The target is the Rho GTPase-activating protein gacD from Dictyostelium discoideum: APFSSATLSFINIFKIITALKKTNAIETEGLFRVNGNAESVRSLWLMLNNVQEAIPVDGNSSAHDLAGLLKLYLRESKFPLVPLELFTSPAVPATIDEARVFVEEKLPTENVRVLSYLIEYLEQVSLKSSINKMNPIGLGVCFAPNILRSVNTNPSNPQFQVHMTNIQSHCNFITLLIENRLKIF

The starting binder is an antibody Fv: VH: EVQLVESGGGVVQPGRSLRLSCSASGFKFSDYAMSWVRQAPGKGLEWVAAISGSGDSTYYPDSVKGRFTISRDNSKNTLFLQMDSLRPEDTGVYFCARDTPYWEALDYFDYWGQGTPVTVSS VL: DIQMTQSPSSLSASVGDRVTITCRASQDISDYLAWYQQTPGKAPKLLIYAASSLQSGVPSRFSGSGSGTDYTFTISSLQPEDIATYYCQQYWSYPWTFGQGTKLQIT

Predicted structure:
């Protein structure tokens, strides 16, 4: 796919989250749960890869497209934010202490920086759940397959397969991070 | 604008095979996961197969696993369901359903074809 | 597997009536629930996603509510064209599962 060579970087995550903040997307019902327009999301993706400045934004209709862009960026990044290969034995962290040890000792420093920044935004979204209807569990479901991916697979393909077989434990891990960010990071 | 058109249904004897096709138009086919959902006469809906947008990942419930194979040809915007070792309980209308783009985690079906009937009887 | 149980299995109502259909999941599905309408002889049509969000082009007399395991679908003022079978579907985890359906008839 034309987007498969994108490299995960803090700058690109920062650009996307800045655009979400500028549109006040946090008050949008179903943010990250409601699909954006796929053509619009791909247009934004092309702008992200070819534009040196901020992502252009306007209006509430772009909130779902920007949300889709974040998910697409995480899915298409050449190197996954959380490589599944780091969960050899034991499996996915299930407690605060296990998650803290994982981010302190297993995950590379730059990945921790990006993950911490992303989870901070997702925490902010969840704190507005009375308006946007997105609690930590719902956000975990939306983000788990795009955050947790295998290094050894094509970025455009295998996350769907892994998600289908491990959805609950992966969703629980992201939920744990959102609910306990300050204790883990 | 989004259109899904199924074909290939028919009447077959138990143990035989059928291959269903679904022609898609009005959207970028390769971006979307796709599913087959069936409905036995007078009964409810049952999901029977899903395939990722790239075609590399496939999923089945236990009721059809090992007998049905979902596939797609993204160059022709076509979804397929190969149904082998058919049984009378496989009788029903088979719908092609558009799932979500591959970057979305959640799978509900926003567009459906009109369905193609399959009857398995001696 | 997440089982979805609809109630009632069938009902009859008059034009103008308020109609309510419930859907219970065997575990918490966090509002990842869709409602479909299937008119006789036709394909299902998505009405509601995310438990309460109306799909584009769907009349406002249709609504969804609920949370956790218990969800409700409502037609505020029944119209003749609403004769159909209604299905809920969870999309929390595979396998995707539907309720058994609720057949709605007009008296």
């Amino acid at each position: 796919a034309p987007f498969s060579s994108a490299t995960l970087s803090f700058i690109n995550i920062f650009k996307i989250i800045t655009a979400l903040k500028k549109t006040n997307a946090i008050e949008t019902e179903g943010l990250f749960r409601v699909n954006g327009n796929a053509e619009s999301v791909r247009s934004l993706w092309l702008m992200l890869n070819n534009v040196q400045e901020a992502i252009p934004v306007d209006g509430n209709s772009s909130a779902h497209d920007l949300a889709g862009l974040l998910k697409l960026y995480l899915r298409e990044s050449k190197f996954p934010l959380v490589p599944l290969e780091l969960f050899t034995s034991p499996a996915v962290p299930a407690t605060i202490d296990e998650a803290r040890v994982f981010v302190e000792e297993k995950l590379p420093t730059e990945n921790v920086r990006v993950l911490s920044y992303l989870i901070e935004y997702l925490e902010q979204v969840s704190l507005k759940s009375s308006i946007n209807k997105m609690n930590p569990i719902g956000l975990g479901v939306c983000f788990a397959p795009n955050i947790l991916r295998s290094v050894n697979t094509n970025p455009s393909n295998p996350q769907f397969q892994v998600h289908m077989t491990n959805i609950q434990s992966h969703c629980n891990f992201i939920t744990l991070l959102i609910e306990n960010r300050l204790k883990i990071f | 604008e989004v259109q899904l058109v199924e074909s290939g249904g028919g009447v077959v004897q138990p143990g035989r095979s059928l291959r269903l096709s679904c022609s898609a138009s009005g959207f970028k086919f390769s971006d979307y996961a796709m599913s087959w959902v069936r409905q036995a006469p007078g009964k409810g809906l049952e999901w029977v197969a899903a395939i990722s947008g790239s075609g590399d990942s496939t999923y089945y419930p236990d009721s059809v696993k090992g007998r049905f194979t979902i596939s797609r040809d993204n160059s022709k915007n076509t979804l397929f369901l190969q149904m082998d070792s058919l049984r009378p309980e496989d009788t029903g209308v088979y719908f092609c359903a558009r799932d979500t783009p591959y970057w979305e985690a959640l799978d509900y079906f926003d567009y459906w074809g009109q369905g193609t009937p399959v009857t398995v009887s001696s | 597997d997440i089982q979805m149980t609809q109630s009632p299995s069938s009902l009859s109502a008059s034009v103008g009536d308020r109609v309510t259909i419930t859907c219970r999941a065997s575990q918490d599905i966090s509002d990842y629930l869709a409602w479909y309408q299937q008119t006789p002889g036709k394909a299902p049509k998505l009405l509601i996603y995310a438990a309460s969000s109306l799909q584009s082009g769907v009349p406002s007399r249709f609504s969804g509510s609920g949370s956790g395991t218990d969800y409700t679908f409502t037609i505020s003022s029944l119209q003749p064209e609403d004769i159909a079978t209604y299905y809920c579907q969870q999309y929390w985890s595979y396998p995707w599962t539907f309720g058994q359906g609720t057949k709605l008839q007009i008296t």

The site on gacD includes the R33 to N35 loop, helical surfaces bearing R42, K71, R75 and E76, the largely nonpolar stretch from I137 to P145, and M164 and I167. Target residues have no prefix; H: and L: mark the binder's heavy and light chains, each numbered sequentially. None of these antibodies has been made or assayed, so every structure and outcome is a prediction. Each variant is compared with the incumbent, the best design so far.

The first variant combines H:D31->Q, H:E104->L, H:A105->L and H:D107->W. H:D31 and H:E104 form salt bridges with R42 and K71 respectively, H:A105 rests against C142 and P145, and H:D107 grazes F160. The set is predicted to be severely damaging. No reliable docking emerges, but losing both bridges while adding bulk to CDR-H3 is a plausible cause.

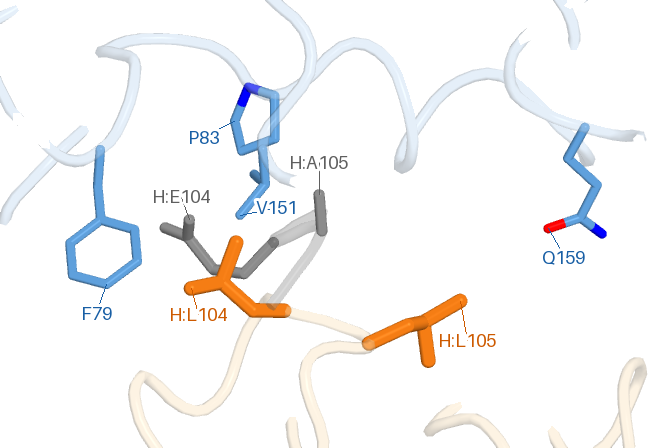
H:E104->L and H:A105->L near F79, P83, V151 and Q159, with the old binder superposed on the new pose (old side chains gray, new orange, target blue). Each close-up shows one of several predicted models, with close polar atoms joined by dashes; a bond that most other predictions lack is treated as absent in the text.

Next come L:Y32->W, L:S53->K and L:Y94->F. In CDR-L1, L:Y32 touches R33 and C142 and hydrogen-bonds to the G138 backbone; L:S53 has no stable partner, and L:Y94 meets M164. Predicted binding is unchanged, so the starting design stays. In a shifted pose, the three new side chains reach V141, E29 and I167 respectively, perhaps offsetting losses that include the G138 hydrogen bond.

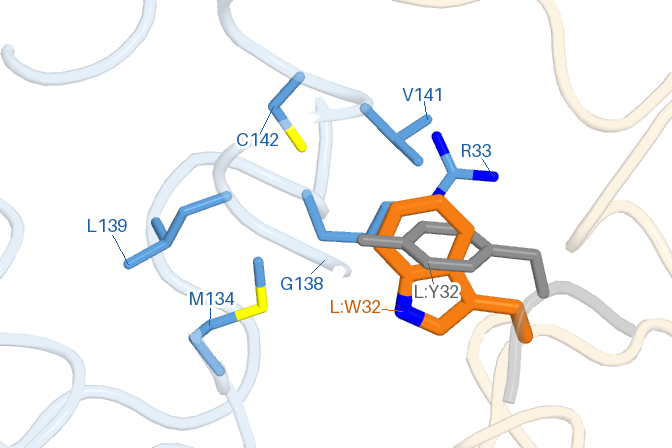
L:Y32->W beside R33, G138, V141 and C142.

The third variant carries H:K28->T, H:A50->Y, H:A105->G and L:A34->T. H:K28 sits near the likewise positive R42, H:A105 lies on C142 and P145, and the other two make no lasting target contact. The combination is predicted to be advantageous and becomes the incumbent. The glycine only skims the surface, and neighbouring H:E104 gains a backbone hydrogen bond to K71. Relief of charge repulsion and a better-seated loop could both contribute.

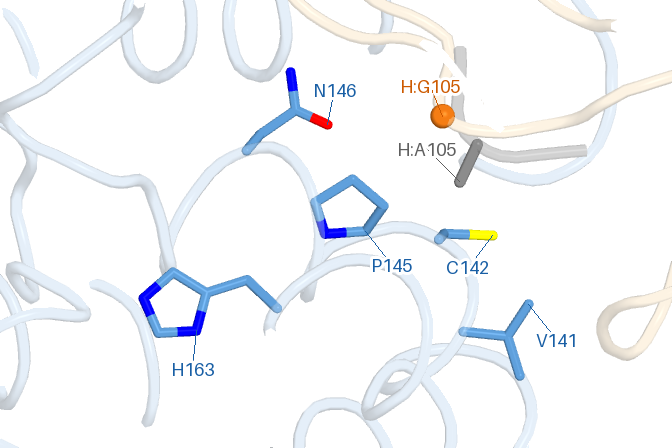
H:A105->G facing V141, C142, P145 and N146.

On that background come H:Y32->N, H:W103->E, H:E104->T and L:Y49->H. H:W103 covers A38, V41, G68 and L72, H:E104 pairs with K71, and the heavy and light tyrosines touch A38 and V34 respectively. Predicted binding is sharply reduced, and the complex cannot be modelled with confidence. Putting a carboxylate where an indole covered nonpolar surface is probably costly, though the other changes may share the blame.

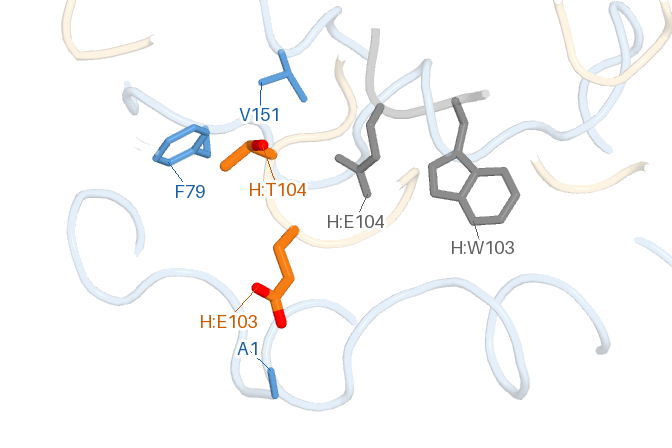
H:W103->E and H:E104->T with A1, F79 and V151, the old binder superposed on the new pose.

The fifth variant makes H:G105->A, L:S53->R and L:Y94->L. The glycine brushes the surface around C142, the serine grazes V34, and the tyrosine lies against M164 and I167. This is predicted to be deleterious. L:R53 gains a salt bridge to E29 and H:A105 presses on C142, but the pose moves, L:L94 disengages, and H:E104 loses its backbone bond to K71. That bond came and went with the glycine, suggesting that even a methyl group alters how the loop sits.

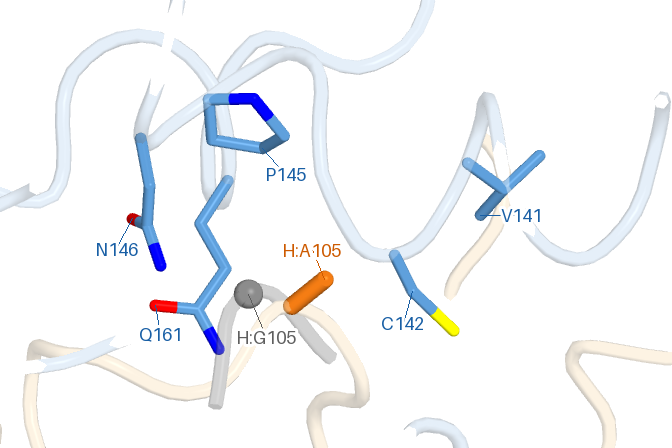
H:G105->A facing V141, C142, P145 and N146.

H:S30->D, H:D107->T and L:S30->N alter peripheral positions; only L:S30 reaches the target, lightly, at R33 and N135. Predicted binding is probably reduced. L:N30 hydrogen-bonds to N135 and H:D56 pairs with R75, while H:Y102 loses its backbone bond to R75 and L:Y94 leaves M164. These mixed changes offer no clear explanation.

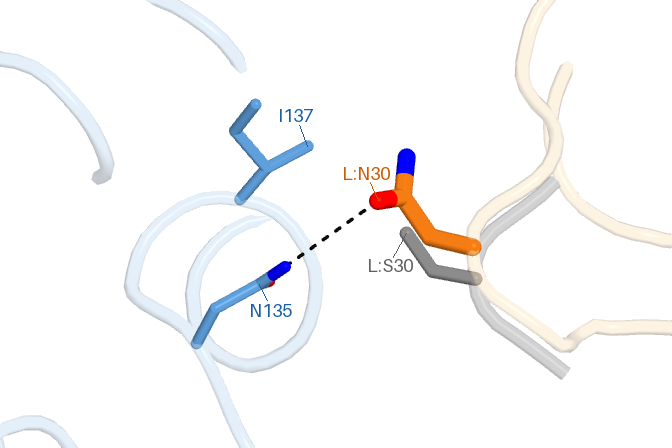
L:S30->N beside N135 and I137.

The seventh variant pairs H:S57->E in CDR-H2 with H:D107->S in CDR-H3, replacing residues without steady target partners. It is predicted to be neutral and is not kept. H:E57 touches V162, and both it and H:D56 form salt bridges with R75. However, H:Y102 gives up its backbone bond to R75 and its packing against E76, which may cancel the gain.

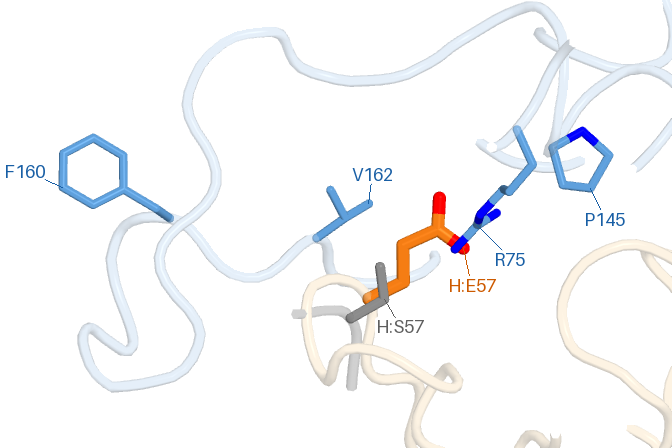
H:S57->E with R75, P145, F160 and V162.

With H:D56->L, H:G105->I and L:Y94->L, aliphatic side chains replace an aspartate touching T153, the glycine near C142 and P145, and the tyrosine on M164 and I167. The predicted effect is strongly deleterious. There is no trustworthy pose to inspect, but a branched side chain at H:105 may well crowd the target, in keeping with the leucine and alanine variants.

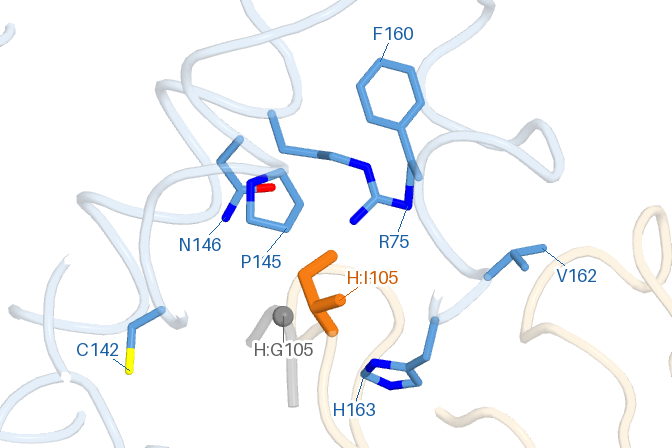
H:G105->I with R75, C142, P145 and N146.

The ninth variant combines H:S57->E and H:D107->S with L:S53->R, L:Q55->E and L:S56->T in CDR-L2. Of the old residues, only L:S53 even grazes the target, at V34. Predicted binding is slightly improved, and all five pass into the new incumbent. H:E57 bridges to R75, this time at no cost to H:Y102; L:R53 lies against V34, and L:S30 gains a backbone hydrogen bond to R33. Since the heavy-chain pair alone is neutral, the light-chain mutations seem to tip the balance.

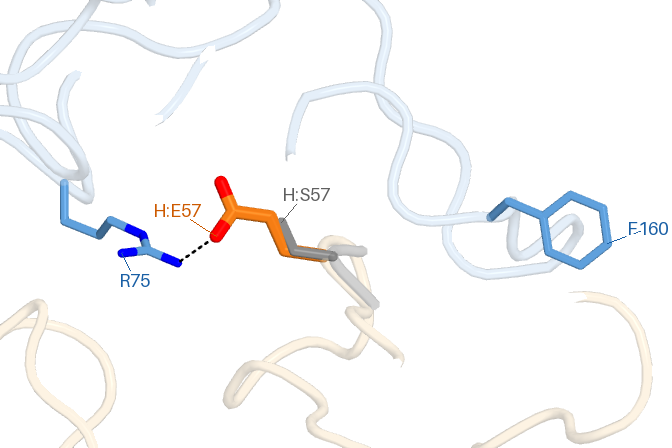
H:S57->E beside R75 and F160.

Next are H:T28->Q, H:T58->Q, L:D31->Q and L:Y94->L. H:T28 has no steady partner, H:T58 brushes P158 and Q161, L:D31 brushes R33, and L:Y94 contacts M164 and I167. The set is predicted to be tolerated, without gain, and the incumbent stands. H:Q58 reaches P155, while H:L106 and L:S30 lose contacts with R33. Here L:L94 keeps both of the tyrosine's partners, so that patch appears not to require an aromatic ring.

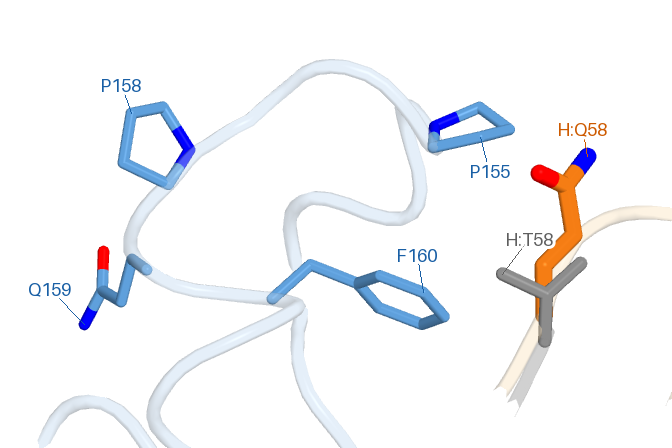
H:T58->Q near P155, P158, Q159 and F160.

The eleventh variant makes H:D56->S and L:Y32->L. The aspartate touches T153; the tyrosine spans R33, G138, V141 and C142 and bonds to the G138 backbone. Predicted binding is essentially unchanged, and neither mutation is retained. The leucine keeps only R33 and the serine makes glancing contacts, but new hydrogen bonds between H:T58 and Q161 may compensate.

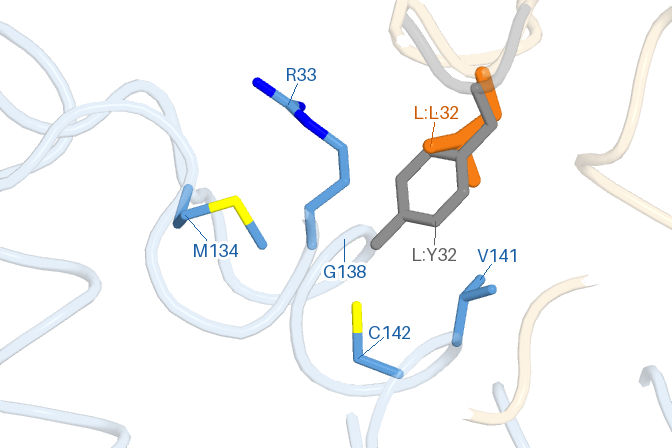
L:Y32->L beside R33, G138, V141 and C142.

Then L:A50->S and L:S93->V arrive with the reversions L:E55->Q and L:T56->S. L:A50 lightly contacts R33 and V34, L:S93 skims Q168, and the other two have no stable partners. This is predicted to be slightly beneficial and becomes the incumbent. The new hydroxyl of L:S50 hydrogen-bonds to R33 and L:V93 settles against Q168; either could account for the gain.

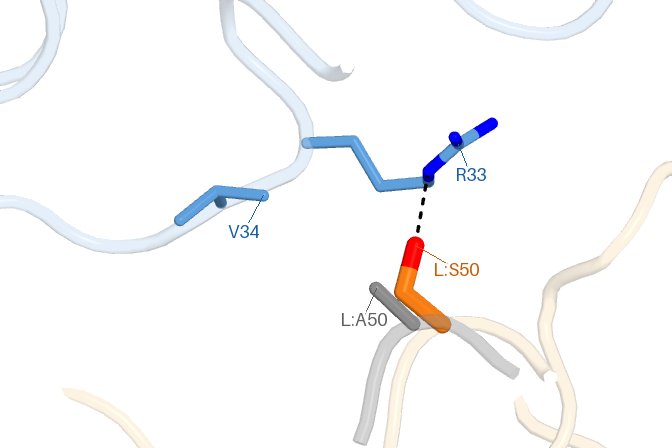
L:A50->S beside R33 and V34.

The single mutation H:T58->I replaces a CDR-H2 threonine that hydrogen-bonds to Q161. Predicted binding is slightly improved, and it is carried forward. The contacts do not explain why: the isoleucine merely grazes M164, the hydrogen bond is gone, and other residues lose packing against V162 and M164.

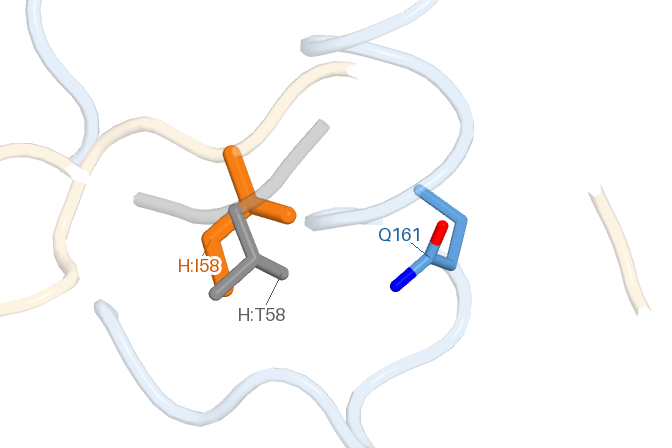
H:T58->I beside Q161.

The fourteenth variant combines H:D56->N, H:Y102->A and H:L106->Q. H:D56 pairs with R75 and touches T153, and H:L106 rests on R33. H:Y102 lies across L72, R75 and E76 and hydrogen-bonds to R42 and E76. The change is predicted to be highly damaging. H:A102 retains only a backbone bond to R75, H:N56 has no salt bridge, and H:Q106 hardly reaches R33. Removing the tyrosine, with both its ring and its hydroxyl, is the likeliest cause, although no variant isolates it.

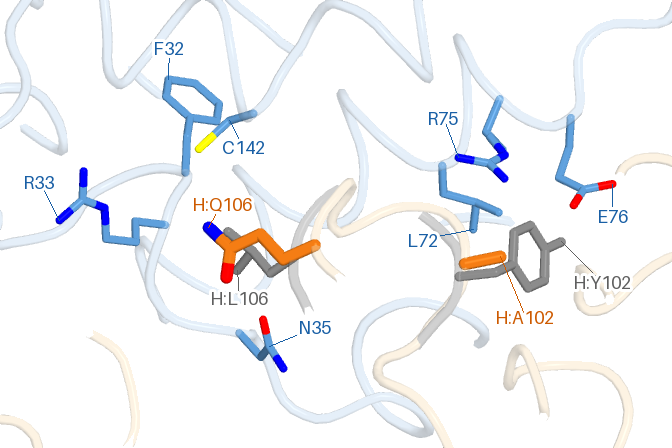
H:Y102->A and H:L106->Q with R33, L72, R75, E76 and C142.

The best design overall is the thirteenth variant: VH: EVQLVESGGGVVQPGRSLRLSCSASGFTFSDYAMSWVRQAPGKGLEWVAYISGSGDEIYYPDSVKGRFTISRDNSKNTLFLQMDSLRPEDTGVYFCARDTPYWEGLSYFDYWGQGTPVTVSS VL: DIQMTQSPSSLSASVGDRVTITCRASQDISDYLTWYQQTPGKAPKLLIYSASRLQSGVPSRFSGSGSGTDYTFTISSLQPEDIATYYCQQYWVYPWTFGQGTKLQIT

It carries H:K28->T, H:A50->Y, H:S57->E, H:T58->I, H:A105->G, H:D107->S, L:A34->T, L:A50->S, L:S53->R and L:S93->V. Its predicted binding is greatly improved over the start, and its interface is modelled with confidence.

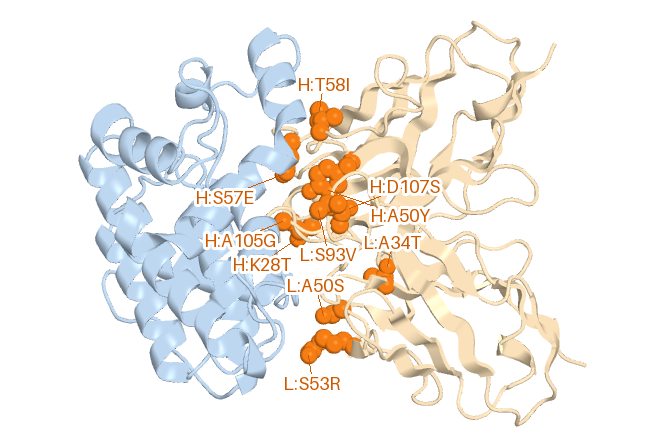
The final complex, with gacD pale blue, the binder pale orange, and side chains that differ from the start as orange spheres.

For this site, the predictions favor an interface built on CDR-H3: a tyrosine at H:102 that both packs and hydrogen-bonds, a large aromatic at H:103 over A38, V41 and L72, an acid at H:104 for K71, glycine at H:105, and leucine at H:106 against R33. Around this core, they favor acids at H:31 for R42 and at H:56 and H:57 for R75, an uncharged H:28, and a small hydrogen-bonding residue at L:50 for R33. Hydrophobic side chains at L:32, L:92 and L:94 cover the I137 to C142 stretch and I167, with some latitude at L:32 and L:94. Most of these preferences are inferred from grouped mutations. On that evidence, avoid bulk at H:105, positive charge beside R42, and loss of the aromatic pair and acid at H:102 to H:104.